# A minibinder for a bacterial PhnA domain protein

The target is the bacterial PhnA protein N-terminal proteobacterial domain-containing protein.

Target sequence: MSKKSQSKKQERTQSLNYFGKDLVRRCAAHCELCAAGSVPLSIFEVEPVPKEPELKHCLMICELCQQNLLRPKKMQVNHWRCLTTTIWSEVTAAKVVAVVVLQYLAADHAWAQEYLEQAYLDAQEQAWVDDWSL

Starting binder sequence: NEEEEKLEQAFQFIENMIEVYLEDLEEGKGKFKFVKSDEPIEEQVEKAIKYYLETGFRYFPNVPYGDEEALKRALKAAKKAVEKLKKKAKKQ

Computed backbone of the complex, before any changes:
Amino acid sequence: MSKKSQSKKQERTQSLNYFGKDLVRRCAAHCELCAAGSVPLSIFEVEPVPKEPELKHCLMICELCQQNLLRPKKMQVNHWRCLTTTIWSEVTAAKVVAVVVLQYLAADHAWAQEYLEQAYLDAQEQAWVDDWSL
Amino acid sequence: NEEEEKLEQAFQFIENMIEVYLEDLEEGKGKFKFVKSDEPIEEQVEKAIKYYLETGFRYFPNVPYGDEEALKRALKAAKKAVEKLKKKAKKQ
């Protein structure tokens, strides 16, 4: 990594940390995908990642959710049983992630398809879901 | 300079948590669940700061959000931990 690339990465991290109070209040010390408490959380940017950081694209998520999202072919499938709740999240980015994960799992897992049938997305949420995949 | 920035980010994380808790206390709104812990507040805060430095992950200390004095202790502990770690980093 060049010095310029590392410096830009640090600037983005600083910008994301400026959302910190809003994210702390919204997440209430729980993972915004699986609702786990008393676990470490990080700021995760939901795809498509905007050129400039946006709070709308940010989630506070635990290590396990992050690992499962970054390595979908090695994910712990049963971990995502929690998404039956997440598809109703008031946090738009969390709802979008939940639907994208369920779409990925639905090919091989009938329960994921059942959760998708319960989901309701408005036009903007559906457009976001359609803009990326695992 | 990178380590100092990370320390400031760790402090800001704890400060943000405390400010949210104090605001919720004043408004009578509590979303945070307090989990009873045998570990002193100061040790929990120092561990959270060190954990952030090592991993980039935020571990929220179990500070009773309904207790203003405990929240103030947590903030003092965070300031002390950051200053201690800054001095240690400069020795190396």
């Amino acid at each position: 990594m060049s010095k310029k690339s590392q410096s830009k990465k640090q600037e983005r991290t600083q910008s994301l940390n400026y959302f910190g109070k809003d994210l702390v209040r919204r997440c209430a010390a729980h993972c915004e995908l699986c609702a786990a408490g008393s676990v470490p959380l990080s700021i995760f940017e939901v795809e498509p990642v905007p050129k400039e950081p946006e709070l709308k694209h940010c989630l506070m998520i635990c290590e396990l959710c992050q690992q499962n999202l970054l390595r979908p072919k090695k994910m712990q499938v049963n971990h995502w049983r929690c998404l039956t709740t997440t598809i109703w999240s008031e946090v738009t980015a969390a709802k979008v992630v939940a639907v994208v994960v369920l779409q990925y799992l639905a090919a091989d897992h009938a329960w994921a398809q059942e959760y998708l049938e319960q989901a309701y997305l408005d036009a903007q949420e559906q457009a976001w879901v359609d803009d990326w995949s695992l | 300079n990178e380590e100092e920035e990370k320390l400031e980010q760790a402090f800001q994380f704890i400060e943000n948590m405390i400010e949210v808790y104090l605001e919720d206390l004043e408004e009578g709104k509590g979303k945070f669940k307090f989990v009873k812990s045998d570990e002193p507040i100061e040790e929990q805060v120092e561990k959270a700061i060190k954990y952030y430095l090592e991993t980039g992950f935020r571990y929220f200390p179990n500070v009773p959000y309904g207790d203003e004095e405990a929240l103030k202790r947590a903030l003092k502990a965070a300031k002390k931990a950051v200053e201690k770690l800054k001095k240690k980093a400069k020795k190396q």

All structures and effects on binding described here come from computation, and none has been measured by experiment.

## K31->E and F57->E

The candidate carrying K31->E and F57->E is predicted to bind far less tightly than the starting design, which remains the template for further mutations. The binder's loop residue F57 rests against target P40, L41, S42 and E63. Glutamate gives up this packing and puts a negative charge near E63, a likely source of repulsion. Binder K31 only grazes target R25 and A28, and E31 makes no lasting contact, although it may share in the loss.

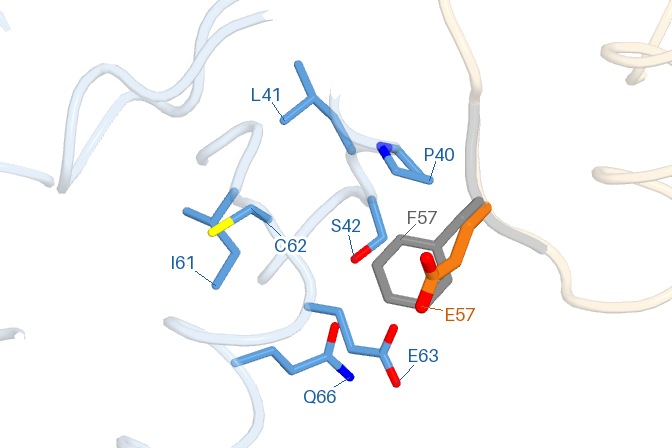
F57->E, with the old side chain in gray, the new one in orange, and target P40, L41, S42, I61, C62, E63 and Q66 in blue. Dashes in these pictures mark polar contacts in a single prediction; some don't hold up in repeat predictions, and the text doesn't count them.

## E5->L and K6->A

With E5->L and K6->A, the binder is expected to engage the target more readily. In the binder's first helix, E5 hydrogen-bonds to target Q14, whereas L5 packs against it, suggesting that nonpolar contact serves well beside this glutamine. Position 6 has no stable contact in either form. The contributions cannot be separated, and both mutations enter the template.

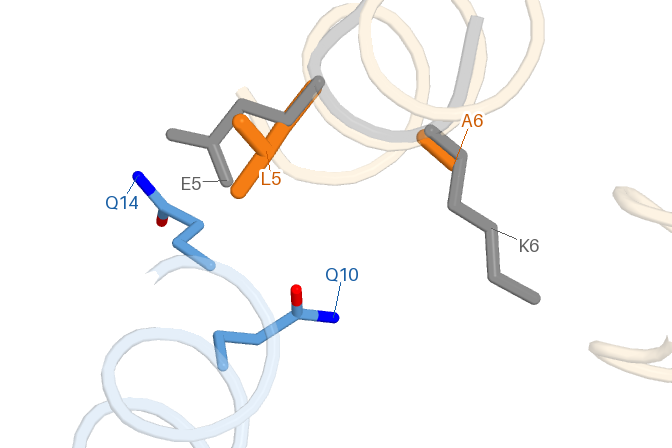
E5->L and K6->A beside target Q10 and Q14.

## A10->K

By the model's reckoning, the A10->K candidate is a far weaker binder than the template. Neither side chain at this first-helix position holds a contact with the target. Elsewhere, binder Q9 gains contacts with target Q14 and N17, and binder D24 forms a salt bridge with target R25. These changes do not explain the loss, and alanine stays.

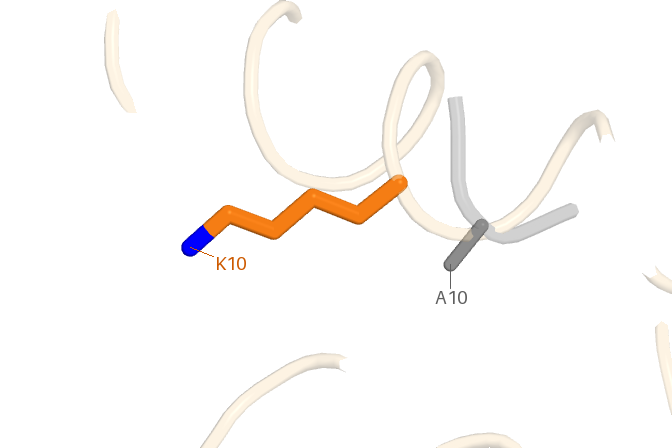
A10->K, with the old binder laid onto the new pose and no target residue near enough to draw.

## M17->H

Taken on its own, M17->H is predicted to disfavor binding strongly. Binder M17, in the first helix, only brushes target V24, yet the histidine candidate cannot be placed reliably on the target. Methionine may support the binder's own fold in a way that a polar ring cannot, and it is retained.

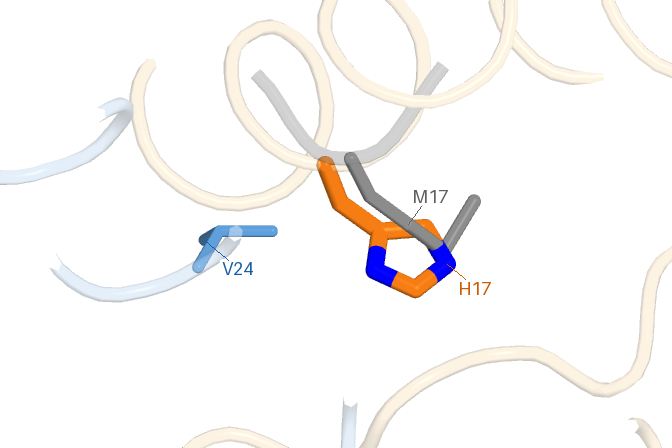
M17->H beside target V24.

## F57->T

The computed effect of F57->T on binding is severely detrimental. Threonine keeps none of the ring's packing against target P40, L41, S42 and E63. Since no charge is introduced, losing the broad aromatic surface appears sufficient to do serious harm. The template keeps F57.

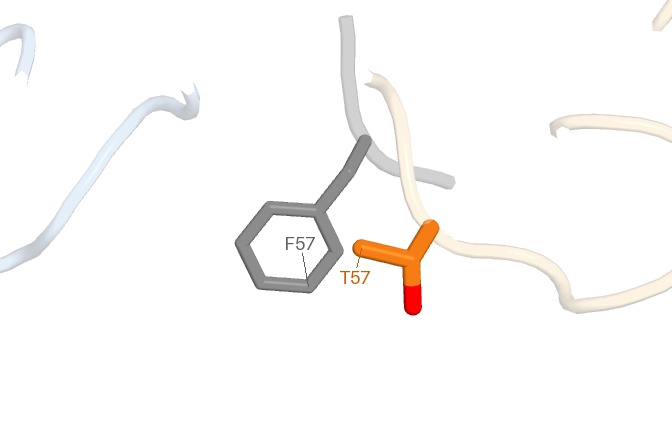
F57->T, with the old binder superposed on the new pose and no target residue within drawing range.

## N16->W and E23->T

The candidate with N16->W and E23->T is expected to bind less tightly than the template. In the first helix, tryptophan extends the packing of position 16 from target K21 to N17 and G20 as well, while threonine removes the salt bridges from binder E23 to target K21 and R25. Binder F13, Y52 and N62 gain contacts with target V24, N17 and S38, respectively. The added contacts may fail to repay the lost charge pairing, or tryptophan may itself fit poorly. Neither mutation is kept.

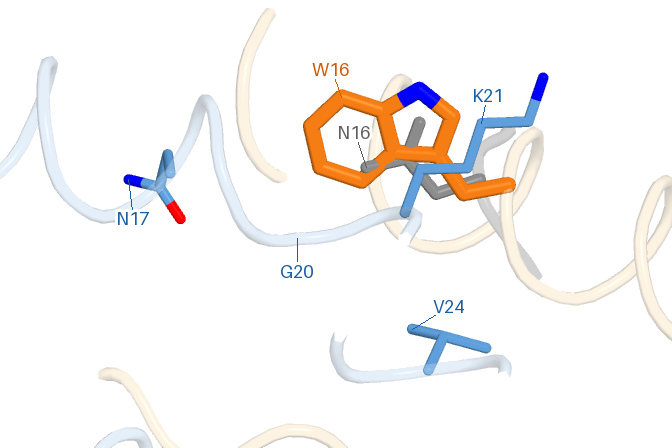
N16->W among target N17, G20, K21 and V24.

## F57->P and Y59->F

Given F57->P and Y59->F, the binder is predicted to associate far less readily. No dependable bound arrangement emerges. Proline removes the ring at position 57 and constrains the loop next to binder R58, whose backbone hydrogen-bonds to that of target L41. This seems a likelier cause than removing the hydroxyl from binder Y59, which only skims target P40. The template stands.

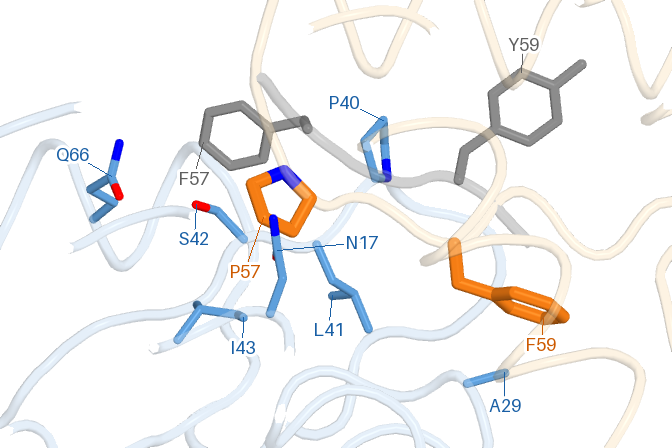
F57->P and Y59->F laid onto the earlier design's pose, with target N17, A29, P40, L41, S42, I43 and Q66.

## N16->L

The model makes the N16->L candidate a weaker binder than the template. Leucine preserves the packing against target K21 and adds target G20, so wider contact alone is no advantage. A small polar group probably suits the surroundings of the charged lysine better, and the mutation is dropped.

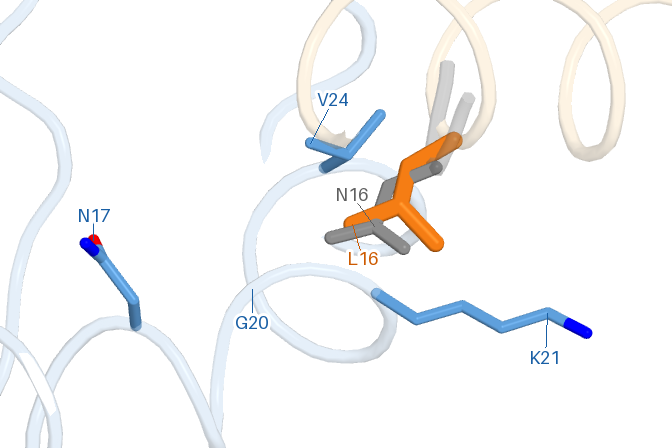
N16->L with target N17, G20, K21 and V24.

## E2->L and F60->L

Taken together, E2->L and F60->L are predicted to disfavor binding. Binder position 2 lies against target Q10 with either side chain. In the binder's loop, F60 spans a hydrophobic patch of target V24, A29, L41 and M60, of which leucine reaches only A29. Incomplete coverage is the probable cost, despite a new hydrogen bond from binder Y51 to target E63. Both mutations are set aside.

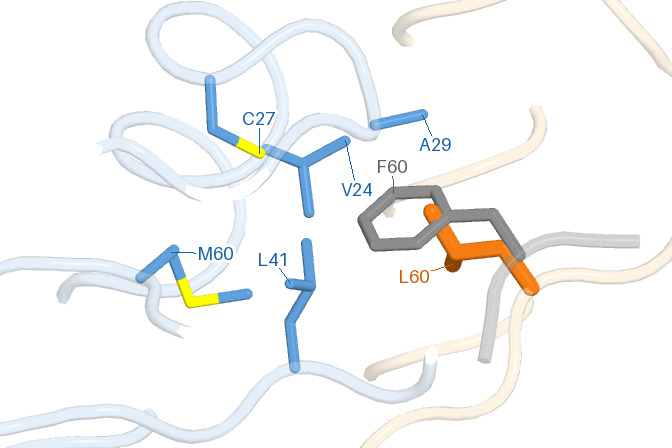
F60->L facing target V24, C27, A29, L41 and M60.

## L5->P and F60->M

The modelled effect of L5->P with F60->M is detrimental. Methionine, like leucine, retains only target A29 from the hydrophobic patch. Proline, which tends to disturb helices, trades packing on target Q14 for a glancing contact with Q10. Binder K31 now meets target A28, but binder E23 loses its salt bridge to target K21. Either mutation could be responsible, and neither is adopted.

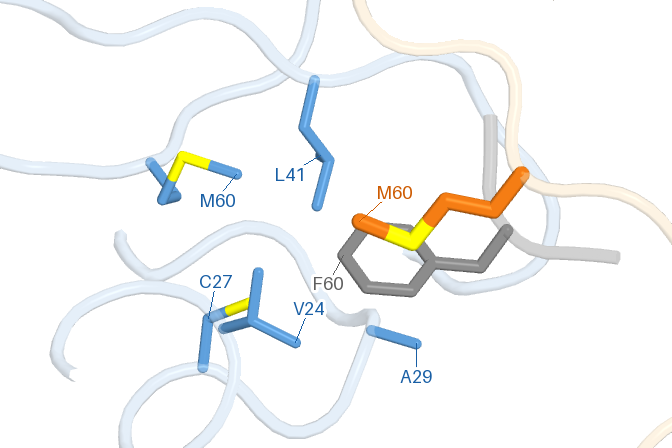
F60->M facing target V24, C27, A29, L41 and M60.

## E2->G and E23->V

The candidate with E2->G and E23->V should, by prediction, bind less tightly than the template. Glycine keeps little of the contact with target Q10. Valine cannot pair with target K21 and R25 as glutamate does, and binder V20 also loses touch with that lysine. The result again suggests a preference for an acid at position 23, though the change is not isolated. The template is unchanged.

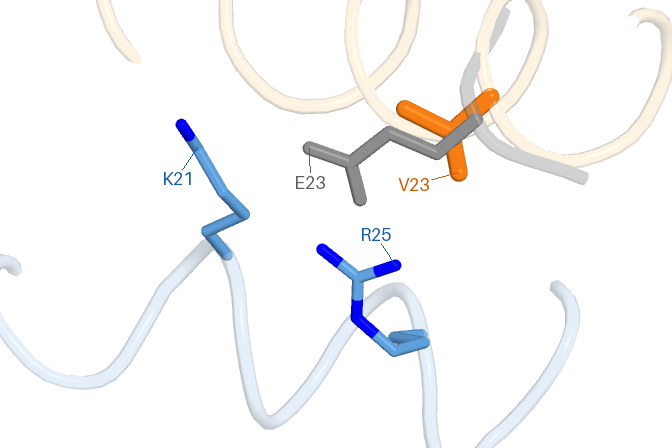
E23->V opposite target K21 and R25.

## Q12->L and F60->V

With Q12->L and F60->V, the binder is expected to engage the target far less readily. Its position on the target becomes uncertain, so new contacts cannot be assigned. In the template, Q12 only grazes target N17, while F60 covers the hydrophobic patch. Valine is plausibly too short for that role, although leucine at position 12 may contribute. Both are discarded.

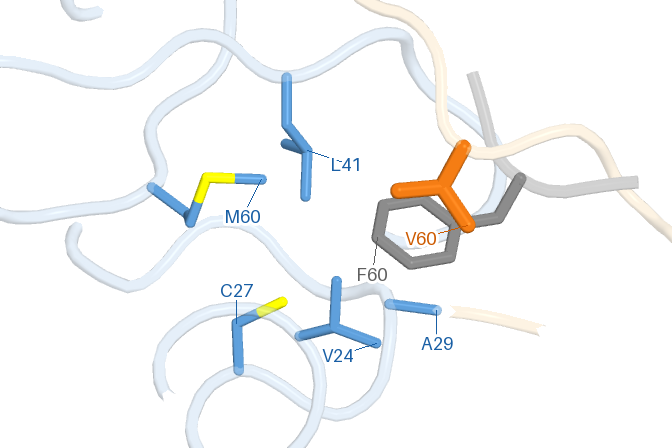
F60->V laid onto the earlier design's pose, with target V24, C27, A29, L41 and M60.

## Q9->F

By the model's reckoning, the Q9->F candidate is a stronger binder than the template. Glutamine at this first-helix position packs against target N17 alone, whereas phenylalanine lies across target T13, Q14 and N17. These helical residues are polar, but their carbon atoms probably offer a surface that a flat ring can cover. F9 joins the template.

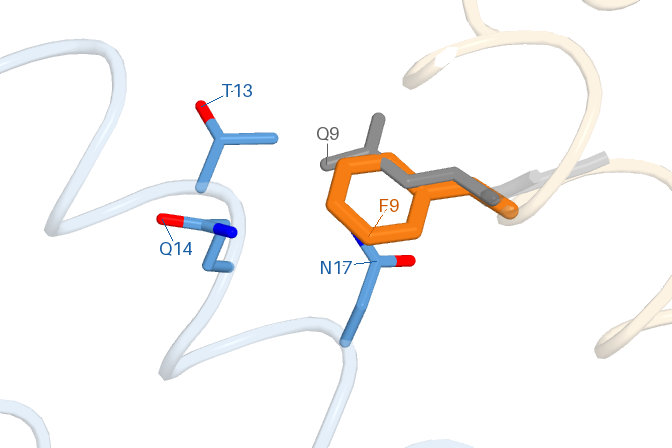
Q9->F against target T13, Q14 and N17.

## F57->V and R58->Q

As a pair, F57->V and R58->Q are predicted to disfavor binding strongly. Binder F57, which now also reaches target Q66, gives way to a valine that merely brushes target S42. Glutamine preserves arginine's hydrogen bond to target N17, but loses the backbone pairing with target L41 and the packing on I43. Binder E23, Y51 and F60 also lose contacts with target K21, P40 and A29, respectively, suggesting that this loop helps seat the whole binder. The template keeps its loop.

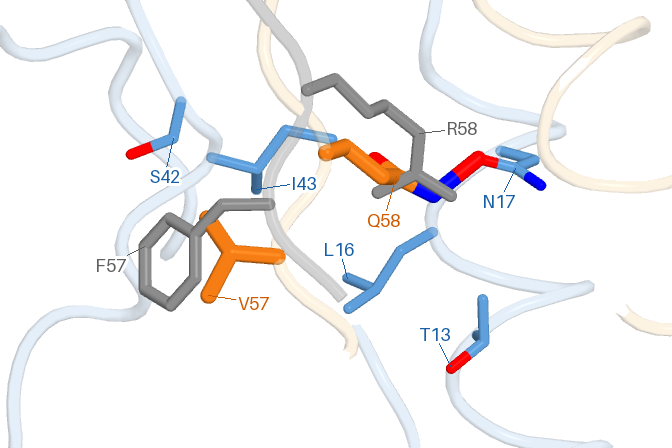
R58->Q and F57->V, with the old binder laid onto the new pose, near target T13, L16, N17, S42 and I43.

## F9->Y and E23->D

The computed effect of F9->Y with E23->D is roughly neutral. Tyrosine covers target T13, Q14 and N17 as phenylalanine does. The shorter aspartate keeps the salt bridge to target R25 but not to K21. Preserving the ring and the charge seems sufficient, unless opposing effects cancel. The template retains F9 and E23.

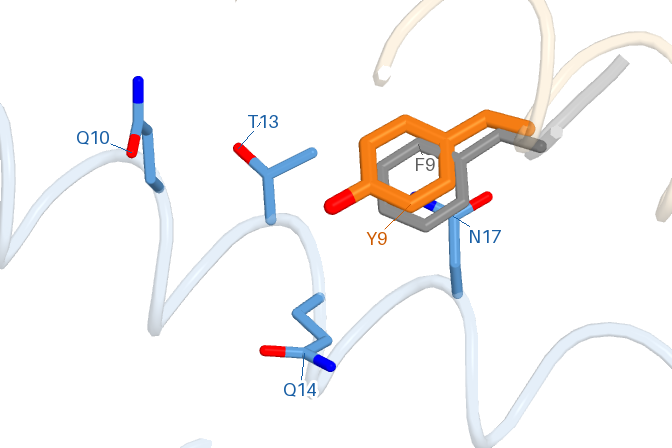
F9->Y beside target Q10, T13, Q14 and N17.

## N16->Q and Y52->A

The candidate with N16->Q and Y52->A is predicted to bind far less tightly than the template. It yields no trustworthy complex. Glutamine lengthens the side chain facing target K21, and alanine removes a second-helix ring that scarcely reaches target N17. These modest contacts do not account for so large a loss, which may involve packing within the binder. Neither mutation is carried forward.

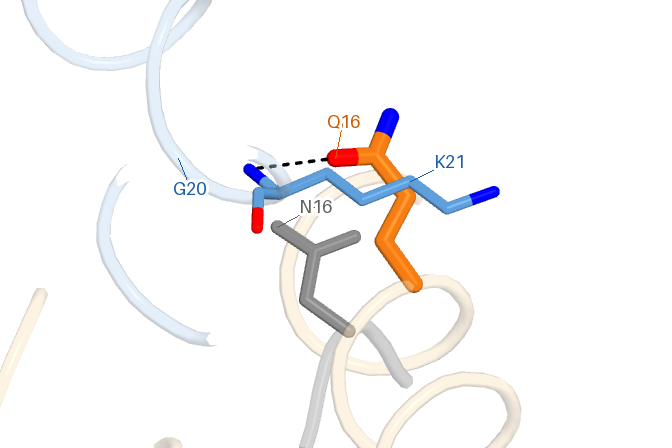
N16->Q beside target G20 and K21.

## N16->D

With N16->D, the binder is expected to engage the target more readily. Aspartate keeps asparagine's size and its packing against target K21, and adds a hydrogen bond to that residue's backbone. Its negative charge probably also complements the lysine. Binder V20 loses its own contact with target K21, but the balance is favorable, and D16 enters the template.

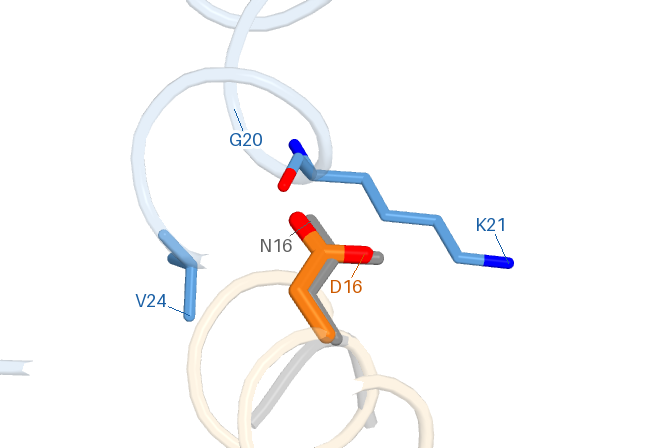
N16->D with target G20, K21 and V24.

## The design with E5->L, K6->A, Q9->F and N16->D

The best design overall carries these four mutations. It is predicted to bind far better than the starting design, and its interface is modelled with confidence.

Final binder sequence: NEEELALEFAFQFIEDMIEVYLEDLEEGKGKFKFVKSDEPIEEQVEKAIKYYLETGFRYFPNVPYGDEEALKRALKAAKKAVEKLKKKAKKQ

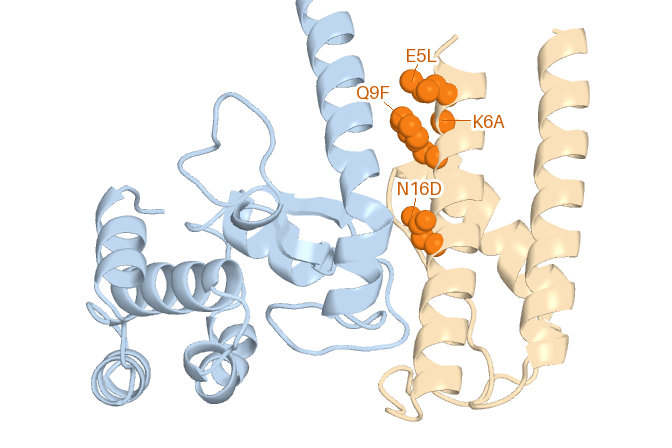
The whole final complex, with the target in pale blue, the binder in pale orange and the side chains that differ from the start as orange spheres.

## What the target wants from a binder

The predictions favor a binder loop with two phenylalanines: F57 over target P40, L41, S42, E63 and Q66, and F60 on the hydrophobic patch of target V24, A29, L41 and M60. Between them, binder R58 pairs with the backbone of target L41 and hydrogen-bonds to target N17.

Along the binder's first helix, they favor an aromatic ring at position 9, across target T13, Q14 and N17, and leucine at 5 together with alanine at 6. Farther along, the preference turns to acids. Binder D16, E19 and E23 gather around target K21, with E23 also reaching target R25, while the nonpolar V20 of the binder lies against target V24 and R25.

The clearest changes to avoid in the binder are loss of the ring at 57, leucine at 16, lysine at 10 and histidine at 17, the last two despite little or no direct contact at those positions. Candidates with a nonaromatic residue at 60 or an uncharged one at 23 also consistently fare worse in the predictions, although each carries a second mutation.